Engineer: What surface of the target does the binder cover?

Analyst: A mostly helical patch and a neighbouring loop on an Actinomycetes toxin of the death-on-curing family, from a type II toxin-antitoxin system. The binder is a nanobody. Every structure and binding outcome here is predicted from a modelled interface, not measured.

Engineer: The target sequence is: MSSAAVIYLDASLIVEITTLTLRQNEQDDAVVRDYGLLESAAHRPRSSSFGVEHYPGLFDKAAALMQSLARNHVFVDGNKRAAWNCTATFLEVNGAPLIEPVDQDRAEAFVLDVATGSLGDIEDIATALRTFHAAG

The starting nanobody, numbered sequentially along its chain, is: EVQLVESGGGVVQPGGSLRLSCAASGFTFSSYWMSWVRQAPGKGPEWVSSILRVLGLPMYADSVKGRFTISRDNSKNTLYLQMNSLRPEDTALYYCAKDVIRGQPFDRSSQGTLVTVSS

The two are predicted to dock like this:
């Protein structure tokens, strides 16, 4: 009997996703402003204390990733778009893809709320992310 | 019914190239990530590459990075694998799959296309 382990995005994949995101708008490659914050964002979804995960649910992990990338200015440009696309990638590779077509205005408003702190609790971010998975 | 039909395999010398195609029907192709998996004689299946819905992000097994390129054309319901700098260890039956990525259980649902790399 097998169970699927969670697939996490490492720092290099986050940079690649961000570069692809910027290139869709004919911008240059991603420029990392703070490598420490990049590594922290990559690690946060799997973080634990004394063997207990801080974010045990898949959508809790996705929310942690989203919040870190949207708020912490990891990149010189493209942080909000990176947050969305990295979170969408994380969910897709873990079997919970966001539903298509994505309502772009709603997604943009959601990411802005996360970035500004208007939507600041991991539980609330995770709840909102689930609505994009369930055709919300 | 879901159908995946691979083509483009053949016999090629080491260092050569082949382009595989996978024609998909019976499902909304653009809604699924797609993968190439290979099975060498006497061995279990080995994930080769995936292309995600998000950004069309390609992912590769370490053994093929830099030599293979996955792509898709959603308007033609077709998945591709460009294989360059082929080596004898790339000899295998290649088949495409939907919703399969590294680390997940896999059952083959198609016949595949045979690639033989031999001098």
């Amino acid at each position: 009997m097998s169970s699927a382990a969670v697939i996490y995005l490492d720092a290099s994949l986050i940079v690649e996703i961000t570069t692809l995101t910027l290139r869709q708008n004919e911008q240059d490659d991603a420029v990392v402003r703070d490598y420490g914050l990049l590594e922290s964002a990559a690690h946060r979804p799997r973080s634990s204390s004394f063997g207990v995960e801080h974010y045990p649910g898949l959508f809790d992990k996705a929310a942690a990733l989203m919040q870190s990338l949207a708020r912490n200015h990891v990149f010189v440009d493209g942080n909000k778009r990176a947050a969305w696309n990295c979170t969408a990638t994380f969910l897709e590779v873990n079997g919970a893809p966001l539903i298509e077509p994505v309502d772009q205005d709603r997604a943009e408003a959601f990411v802005l709320d996360v970035a500004t702190g208007s939507l600041g609790d991991i539980e609330d971010i995770a709840t909102a992310l689930r609505t994009f998975h369930a055709a919300g | 019914e879901v159908q995946l039909v691979e083509s483009g395999g053949g016999v090629v010398q080491p260092g050569g190239s082949l382009r595989l195609s996978c024609a998909a029907s019976g499902f909304t192709f653009s809604s699924y990530w797609m993968s190439w998996v290979r099975q060498a004689p006497g061995k279990g299946p080995e994930w080769v590459s995936s292309i995600l819905r998000v950004l069309g992000l390609p992912m590769y097994a370490d053994s093929v990075k830099g030599r293979f390129t996955i792509s898709r054309d959603n308007s033609k319901n077709t998945l591709y694998l460009q294989m360059n700098s082929l080596r004898p260890e790339d000899t295998a039956l290649y088949y495409c799959a939907k919703d399969v990525i590294r680390g997940q259980p896999f059952d083959r649902s198609s016949q595949g296309t045979l690639v033989t790399v031999s001098s």

How do they meet?

Analyst: Mainly through the binder's second loop, CDR2. Its Leu52, Arg53 and Val54 gather around target Glu92, joined by Trp33 from CDR1, while its Leu55 and Leu57 lie against target Ile17. From CDR3, Ile101 touches target Val93. This is our first reference, meaning the best design so far.

Engineer: What happens in the first round, with Leu52→Tyr and Leu55→His?

Analyst: The pair comes out far behind in the prediction. Leu52 normally meets target Glu92 and Val93, and Leu55 meets target Ile17, Gln24 and Asn85. The rings may fit poorly, but the variant cannot be placed reliably.

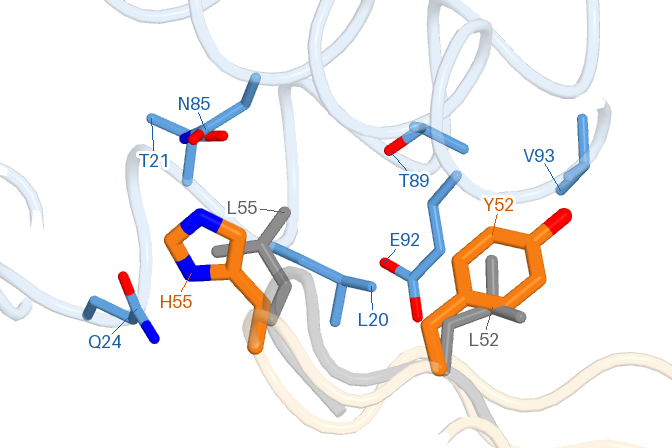
Leu52→Tyr and Leu55→His overlaid on the reference pose, with old side chains gray, new ones orange, and target residues, including Gln24 and Glu92, blue. Only one of the repeated predictions is pictured each time, with dashes for its possible hydrogen bonds; some don't hold up in repeat predictions, and the text doesn't count them.

Engineer: And Leu52→Phe with Pro105→Asn?

Analyst: That comes out behind. Binder Pro105, in CDR3, has no lasting contact to lose, so I suspect the bulkier ring beside target Glu92 and Val93, though the new arrangement is too uncertain to tell.

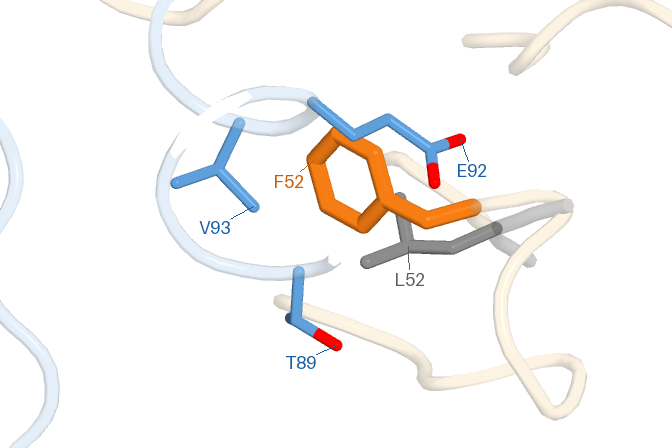
Leu52→Phe beside target Thr89, Glu92 and Val93.

Engineer: How about Val54→Ile with Leu55→Met?

Analyst: The prediction puts it behind. Binder Val54 rests against target Ala88 and makes a backbone hydrogen bond to Glu92. Both replacements stay hydrophobic, suggesting that shape matters too, but no dependable structure shows how.

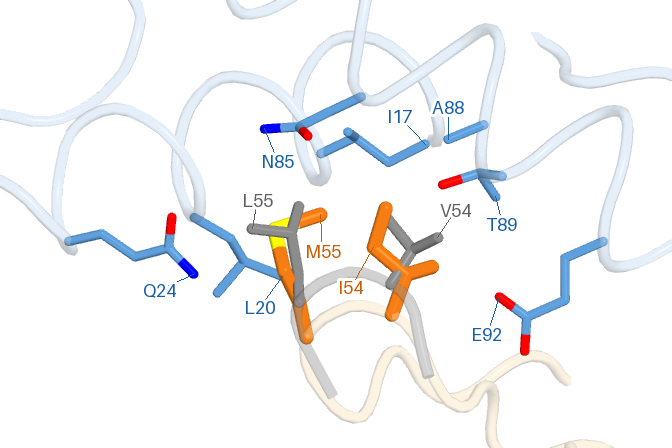
Val54→Ile and Leu55→Met near target Ile17, Gln24, Ala88 and Glu92.

Engineer: What do Trp33→Met and Arg53→Asn do?

Analyst: They come out far ahead in the prediction and enter the reference. Met33 only grazes target Glu92, where tryptophan lay against it. Asn53 keeps the backbone bond to Glu92 and trades arginine's bond to the target's Leu98 backbone for a hydrogen bond to Glu100. Binder Leu52 also gains target Thr89. A compact amide may suit these acids, but the replacements share the credit.

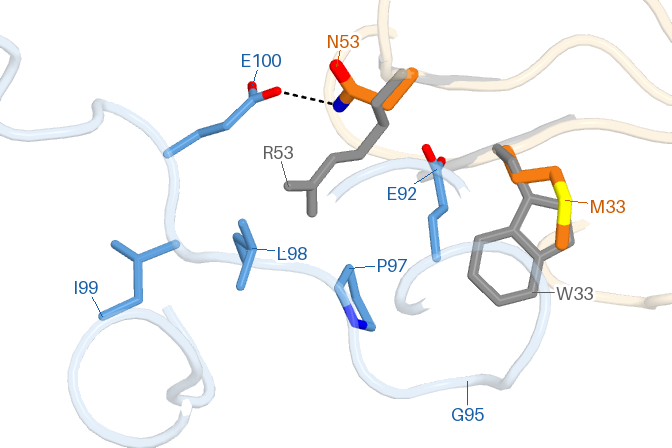
Trp33→Met and Arg53→Asn near target Glu92, Leu98 and Glu100.

Engineer: From there, Asn53→His with Leu55→Ile?

Analyst: This falls behind. His53 keeps asparagine's bonds and adds one to target Glu92, while Ile55 meets the same target residues as leucine: Ile17, Leu20, Gln24 and Asn85. The contacts don't explain the loss.

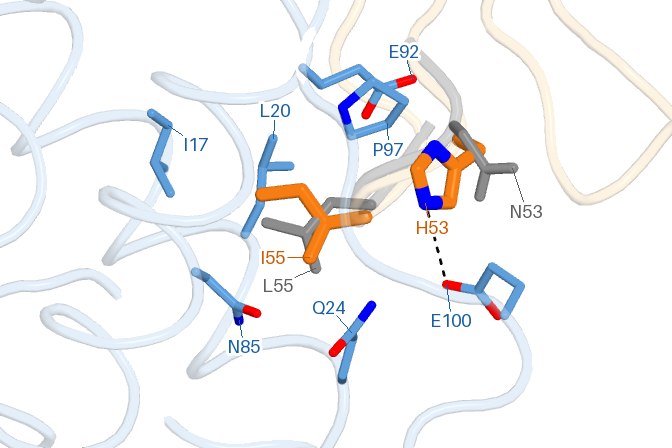
Asn53→His and Leu55→Ile with target Ile17, Leu20, Glu92 and Glu100.

Engineer: What about Leu55→Tyr and Ile101→Thr?

Analyst: They land far behind, without a trustworthy placement. Tyrosine may be too large for leucine's site, and threonine offers less hydrophobic surface where Ile101 meets target Val93 and Asn94. Either could be responsible.

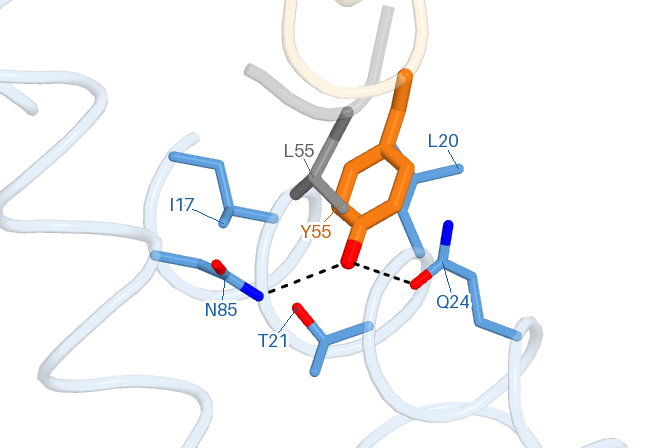
Leu55→Tyr among target Ile17, Leu20, Gln24 and Asn85.

Engineer: And Asn53→Arg with Leu55→Thr?

Analyst: Far behind in the prediction. Arg53 forms salt bridges with target Glu92 and Glu100, but binder positions 53 and 54 both lose their backbone bonds to Glu92. The shorter Thr55 also loses target Ile17 and Gln24. Charge pairing apparently cannot make up for that.

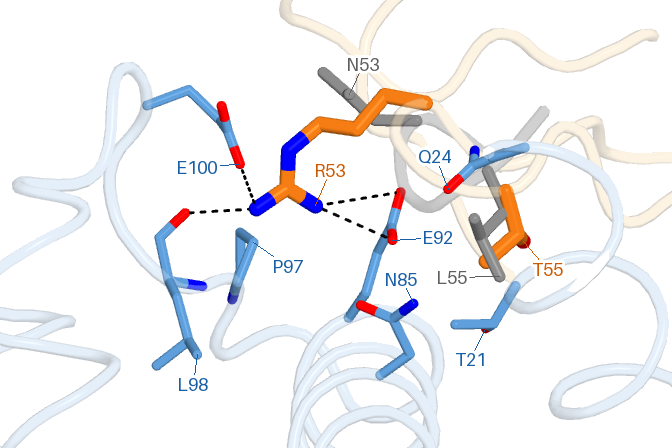
Asn53→Arg and Leu55→Thr near target Gln24, Asn85, Glu92 and Glu100.

Engineer: How does a round with Asn53→His, Val54→Ile and Leu55→Phe go?

Analyst: It comes out behind. His53 and Ile54 add contact with target Glu92, but Phe55 loses target Ile17 and binder Leu52 loses target Thr89. Poorer seating along the helices may outweigh the additions.

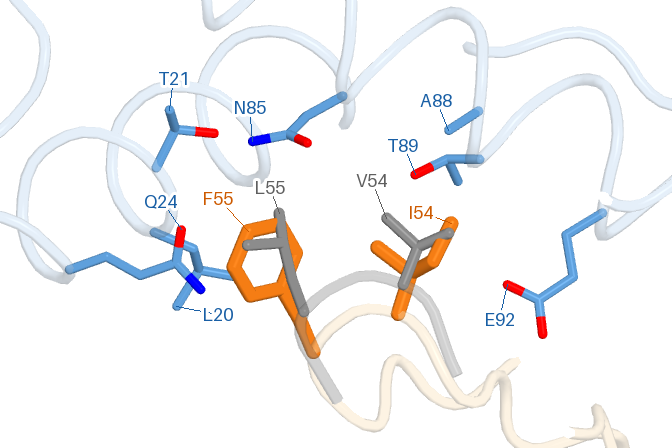
Val54→Ile and Leu55→Phe beside target Leu20, Gln24, Ala88 and Glu92.

Engineer: What of Leu52→Ile with Arg102→Tyr?

Analyst: The prediction is about level, so the reference stays. Ile52 meets target Thr89, Glu92 and Val93 just as leucine does, and CDR3's Tyr102, like arginine, only brushes target Ile7. A similarly sized aliphatic residue seems acceptable at 52.

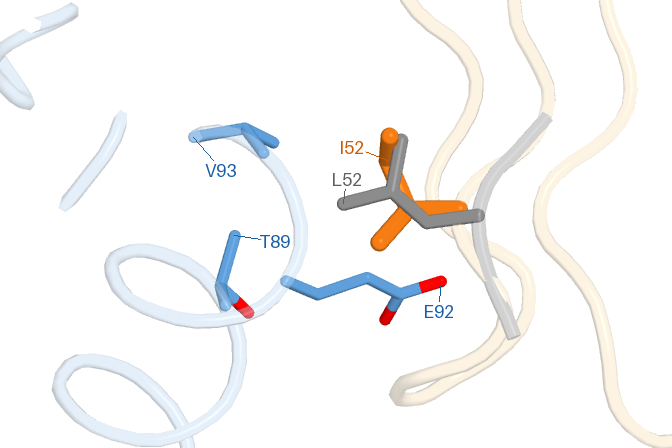
Leu52→Ile against target Thr89, Glu92 and Val93.

Engineer: And Leu52→Thr, Asn53→Gln and Ile101→Tyr?

Analyst: Roughly level too, and not carried forward. Gln53, another amide, preserves asparagine's bonds. Thr52 gives up target Thr89 and Val93, while Tyr101 trades target Asn94 for Ile7 and binder Met59 reaches Val93. Gains and losses may cancel.

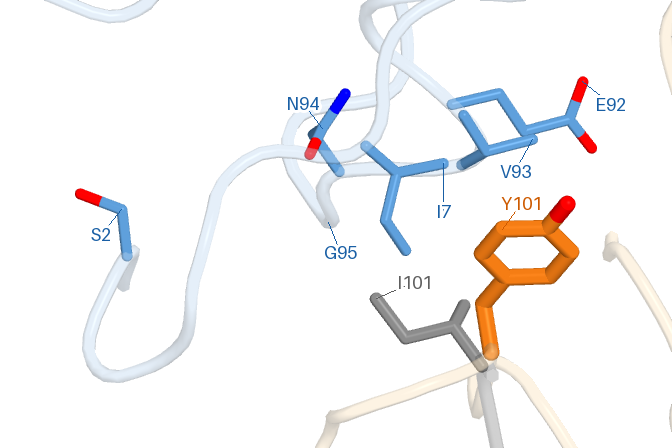
Ile101→Tyr near target Ile7, Val93 and Asn94.

Engineer: What comes of Leu52→Tyr with Leu55→Lys?

Analyst: That pair comes out far behind, with its position unresolved. Lysine would bring a charge where leucine covers the target's hydrophobic Ile17 and Leu20, and tyrosine may crowd target Glu92 and Val93.

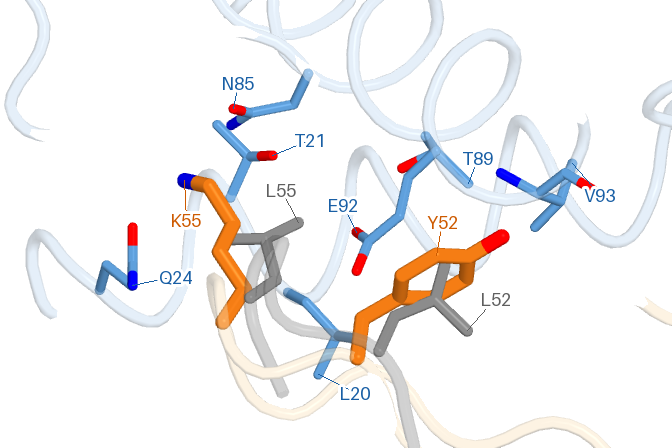
Leu52→Tyr and Leu55→Lys overlaid on the reference pose, near target Leu20, Gln24 and Glu92.

Engineer: How about Thr28→Asn, Pro58→Lys and Arg102→Glu?

Analyst: Together they come out far ahead in the prediction, giving a new reference. Their own contacts are sparse: Asn28 newly skims target Ile99 and Glu100, position 58 still has no stable partner, and 102 still just brushes target Ile7. Nearby in CDR1, however, Ser31 and Tyr32 gain contact with target Ile99, and Ser31 hydrogen-bonds to the Glu100 backbone. That may outweigh binder Leu52 losing target Thr89 and Ile101 losing target Val93, though no single replacement can be credited.

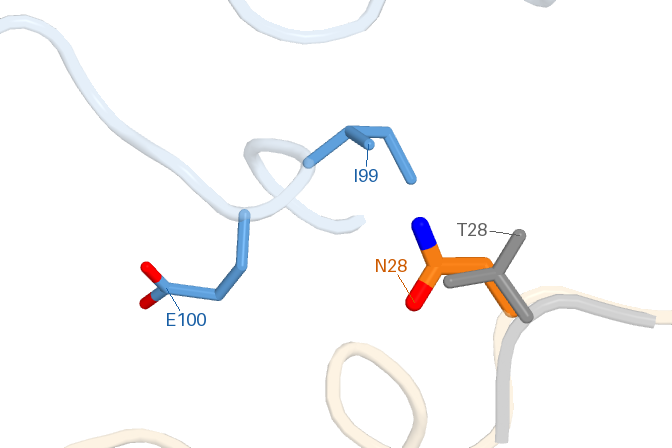
Thr28→Asn near target Ile99 and Glu100, with the old binder overlaid on the new pose.

Engineer: Then Tyr32→Ser with Val54→Thr?

Analyst: The prediction places it behind. Ser32 loses the ring's contacts with target Pro97 and Ile99, and binder Ser31 lets go of that loop too. Thr54 adds a hydrogen bond to target Glu92 but leaves Asn85 and Ala88 for Thr89. The extra bond seems not to repay the lost packing.

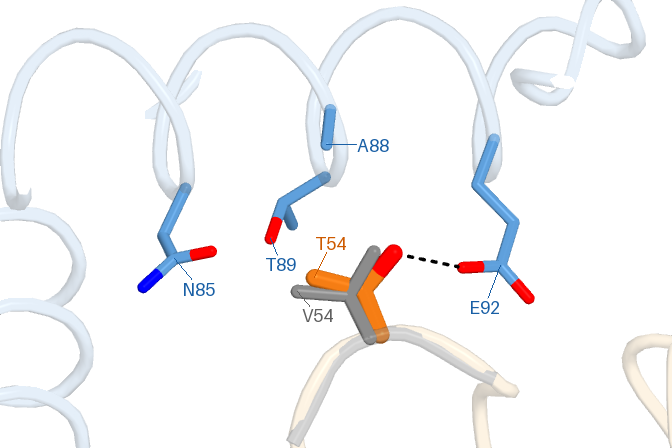
Val54→Thr among target Asn85, Ala88, Thr89 and Glu92.

Engineer: What about Met33→Ala, Asn53→Ser and Lys58→Pro?

Analyst: They come out far behind. Ala33 no longer reaches target Val93, Ser53 bonds to target Glu92 in place of Glu100, and binder Ser31 loses its loop contacts. The shorter side chains may lack reach. Proline stays clear of the target but could alter the binder's backbone.

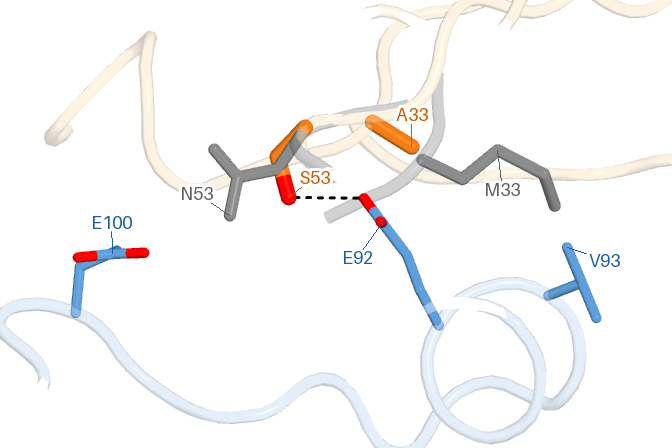
Met33→Ala and Asn53→Ser beside target Glu92, Val93 and Glu100.

Engineer: And Ser31→Tyr with Leu55→Ser?

Analyst: Far behind, and the model cannot settle on a complex. Tyrosine may not fit where the small serine meets target Ile99 and the Glu100 backbone, while Ser55 removes most of the hydrocarbon facing target Ile17 and Leu20.

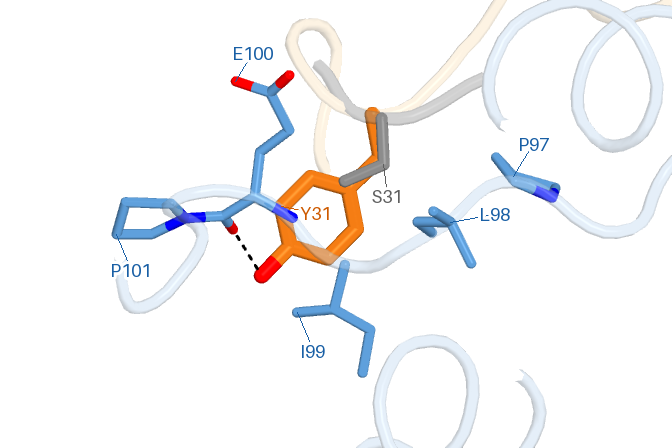
Ser31→Tyr by target Pro97, Ile99 and Glu100.

Engineer: How do Asn28→His, Ser30→Met and Leu55→Val fare?

Analyst: This round ends far behind in the prediction. Binder positions 28 and 30 lose their faint touches around target Glu100. Val55 keeps target Leu20 and Asn85 but loses Ile17 and Gln24, probably because it is shorter. Binder Gln104 also loses its bond to the target's Ala5 backbone.

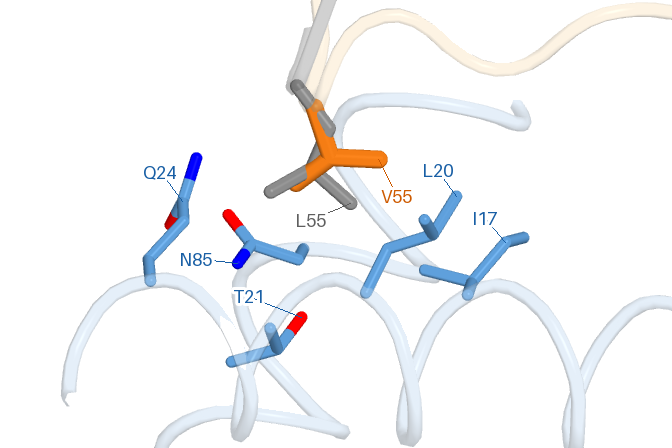
Leu55→Val among target Ile17, Leu20, Gln24 and Asn85.

Engineer: What happens with Asn53→Ser and Val54→Asp?

Analyst: They fall far behind, with no reliable geometry. Serine may miss asparagine's bond to target Glu100. Aspartate puts a charge where valine meets target Ala88, close to Glu92, so repulsion is plausible.

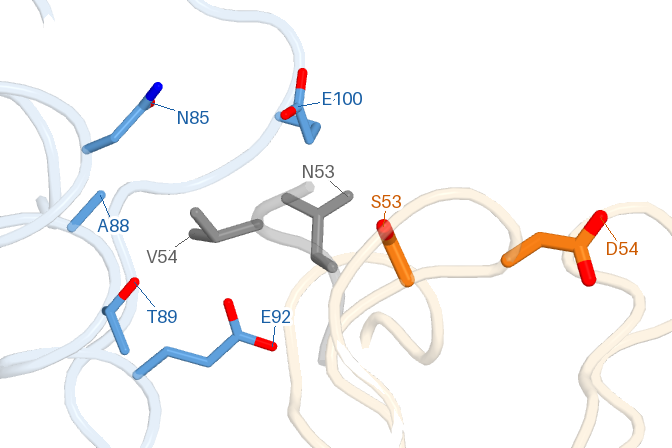
Asn53→Ser and Val54→Asp overlaid on the reference pose, near target Ala88, Glu92 and Glu100.

Engineer: And Asn53→Arg with Leu55→Phe?

Analyst: The prediction has them far behind, and the binder shifts. Arg53 gains a salt bridge with target Glu92 and a bond to the Leu98 backbone, but lacks the Glu100 hydrogen bond. Phe55 trades target Ile17 for Thr21, and binder Ser31 loses its hold on the target loop. The larger side chains may force the movement.

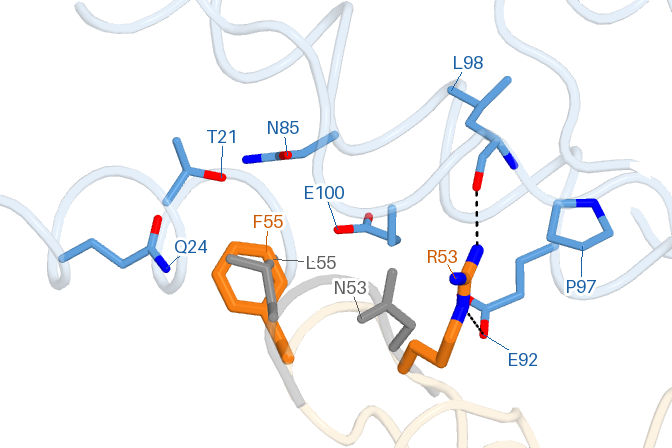
Asn53→Arg and Leu55→Phe near target Thr21, Glu92, Leu98 and Glu100.

Engineer: Which design is best overall?

Analyst: The one carrying Thr28→Asn, Trp33→Met, Arg53→Asn, Pro58→Lys and Arg102→Glu. It comes out far ahead of the start in the prediction, with a confidently modelled interface.

Its sequence is: EVQLVESGGGVVQPGGSLRLSCAASGFNFSSYMMSWVRQAPGKGPEWVSSILNVLGLKMYADSVKGRFTISRDNSKNTLYLQMNSLRPEDTALYYCAKDVIEGQPFDRSSQGTLVTVSS

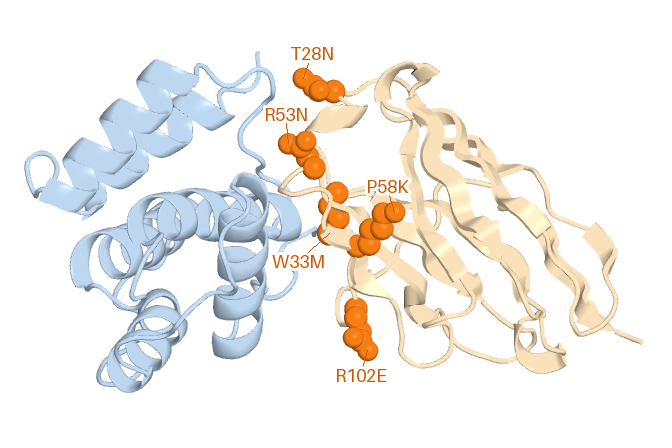
The final complex, with the target pale blue, the binder pale orange, and side chains differing from the start as orange spheres.

Engineer: So what does this target want from a binder?

Analyst: The predictions favor backbone hydrogen bonds from binder positions 33, 53 and 54 to target Glu92, with closely fitted packing around them. That means methionine at 33 reaching target Val93, an amide at 53 bonding to target Glu100, valine at 54 against target Ala88, and leucine at 55 spanning target Ile17, Leu20, Gln24 and Asn85. At the edges, the binder's small Ser31 and aromatic Tyr32 hold the target loop around Ile99, while CDR3 covers target Ala4 and Ile7.

They disfavor aromatic rings at binder position 52, where isoleucine or threonine seems tolerated, along with arginine, histidine or serine at 53 and polar residues at 54. Every variant lacking Leu55 comes out behind. Because the replacements always come in groups, these preferences remain inferences, but the predictions favor preserving that fit over adding bulk or salt bridges.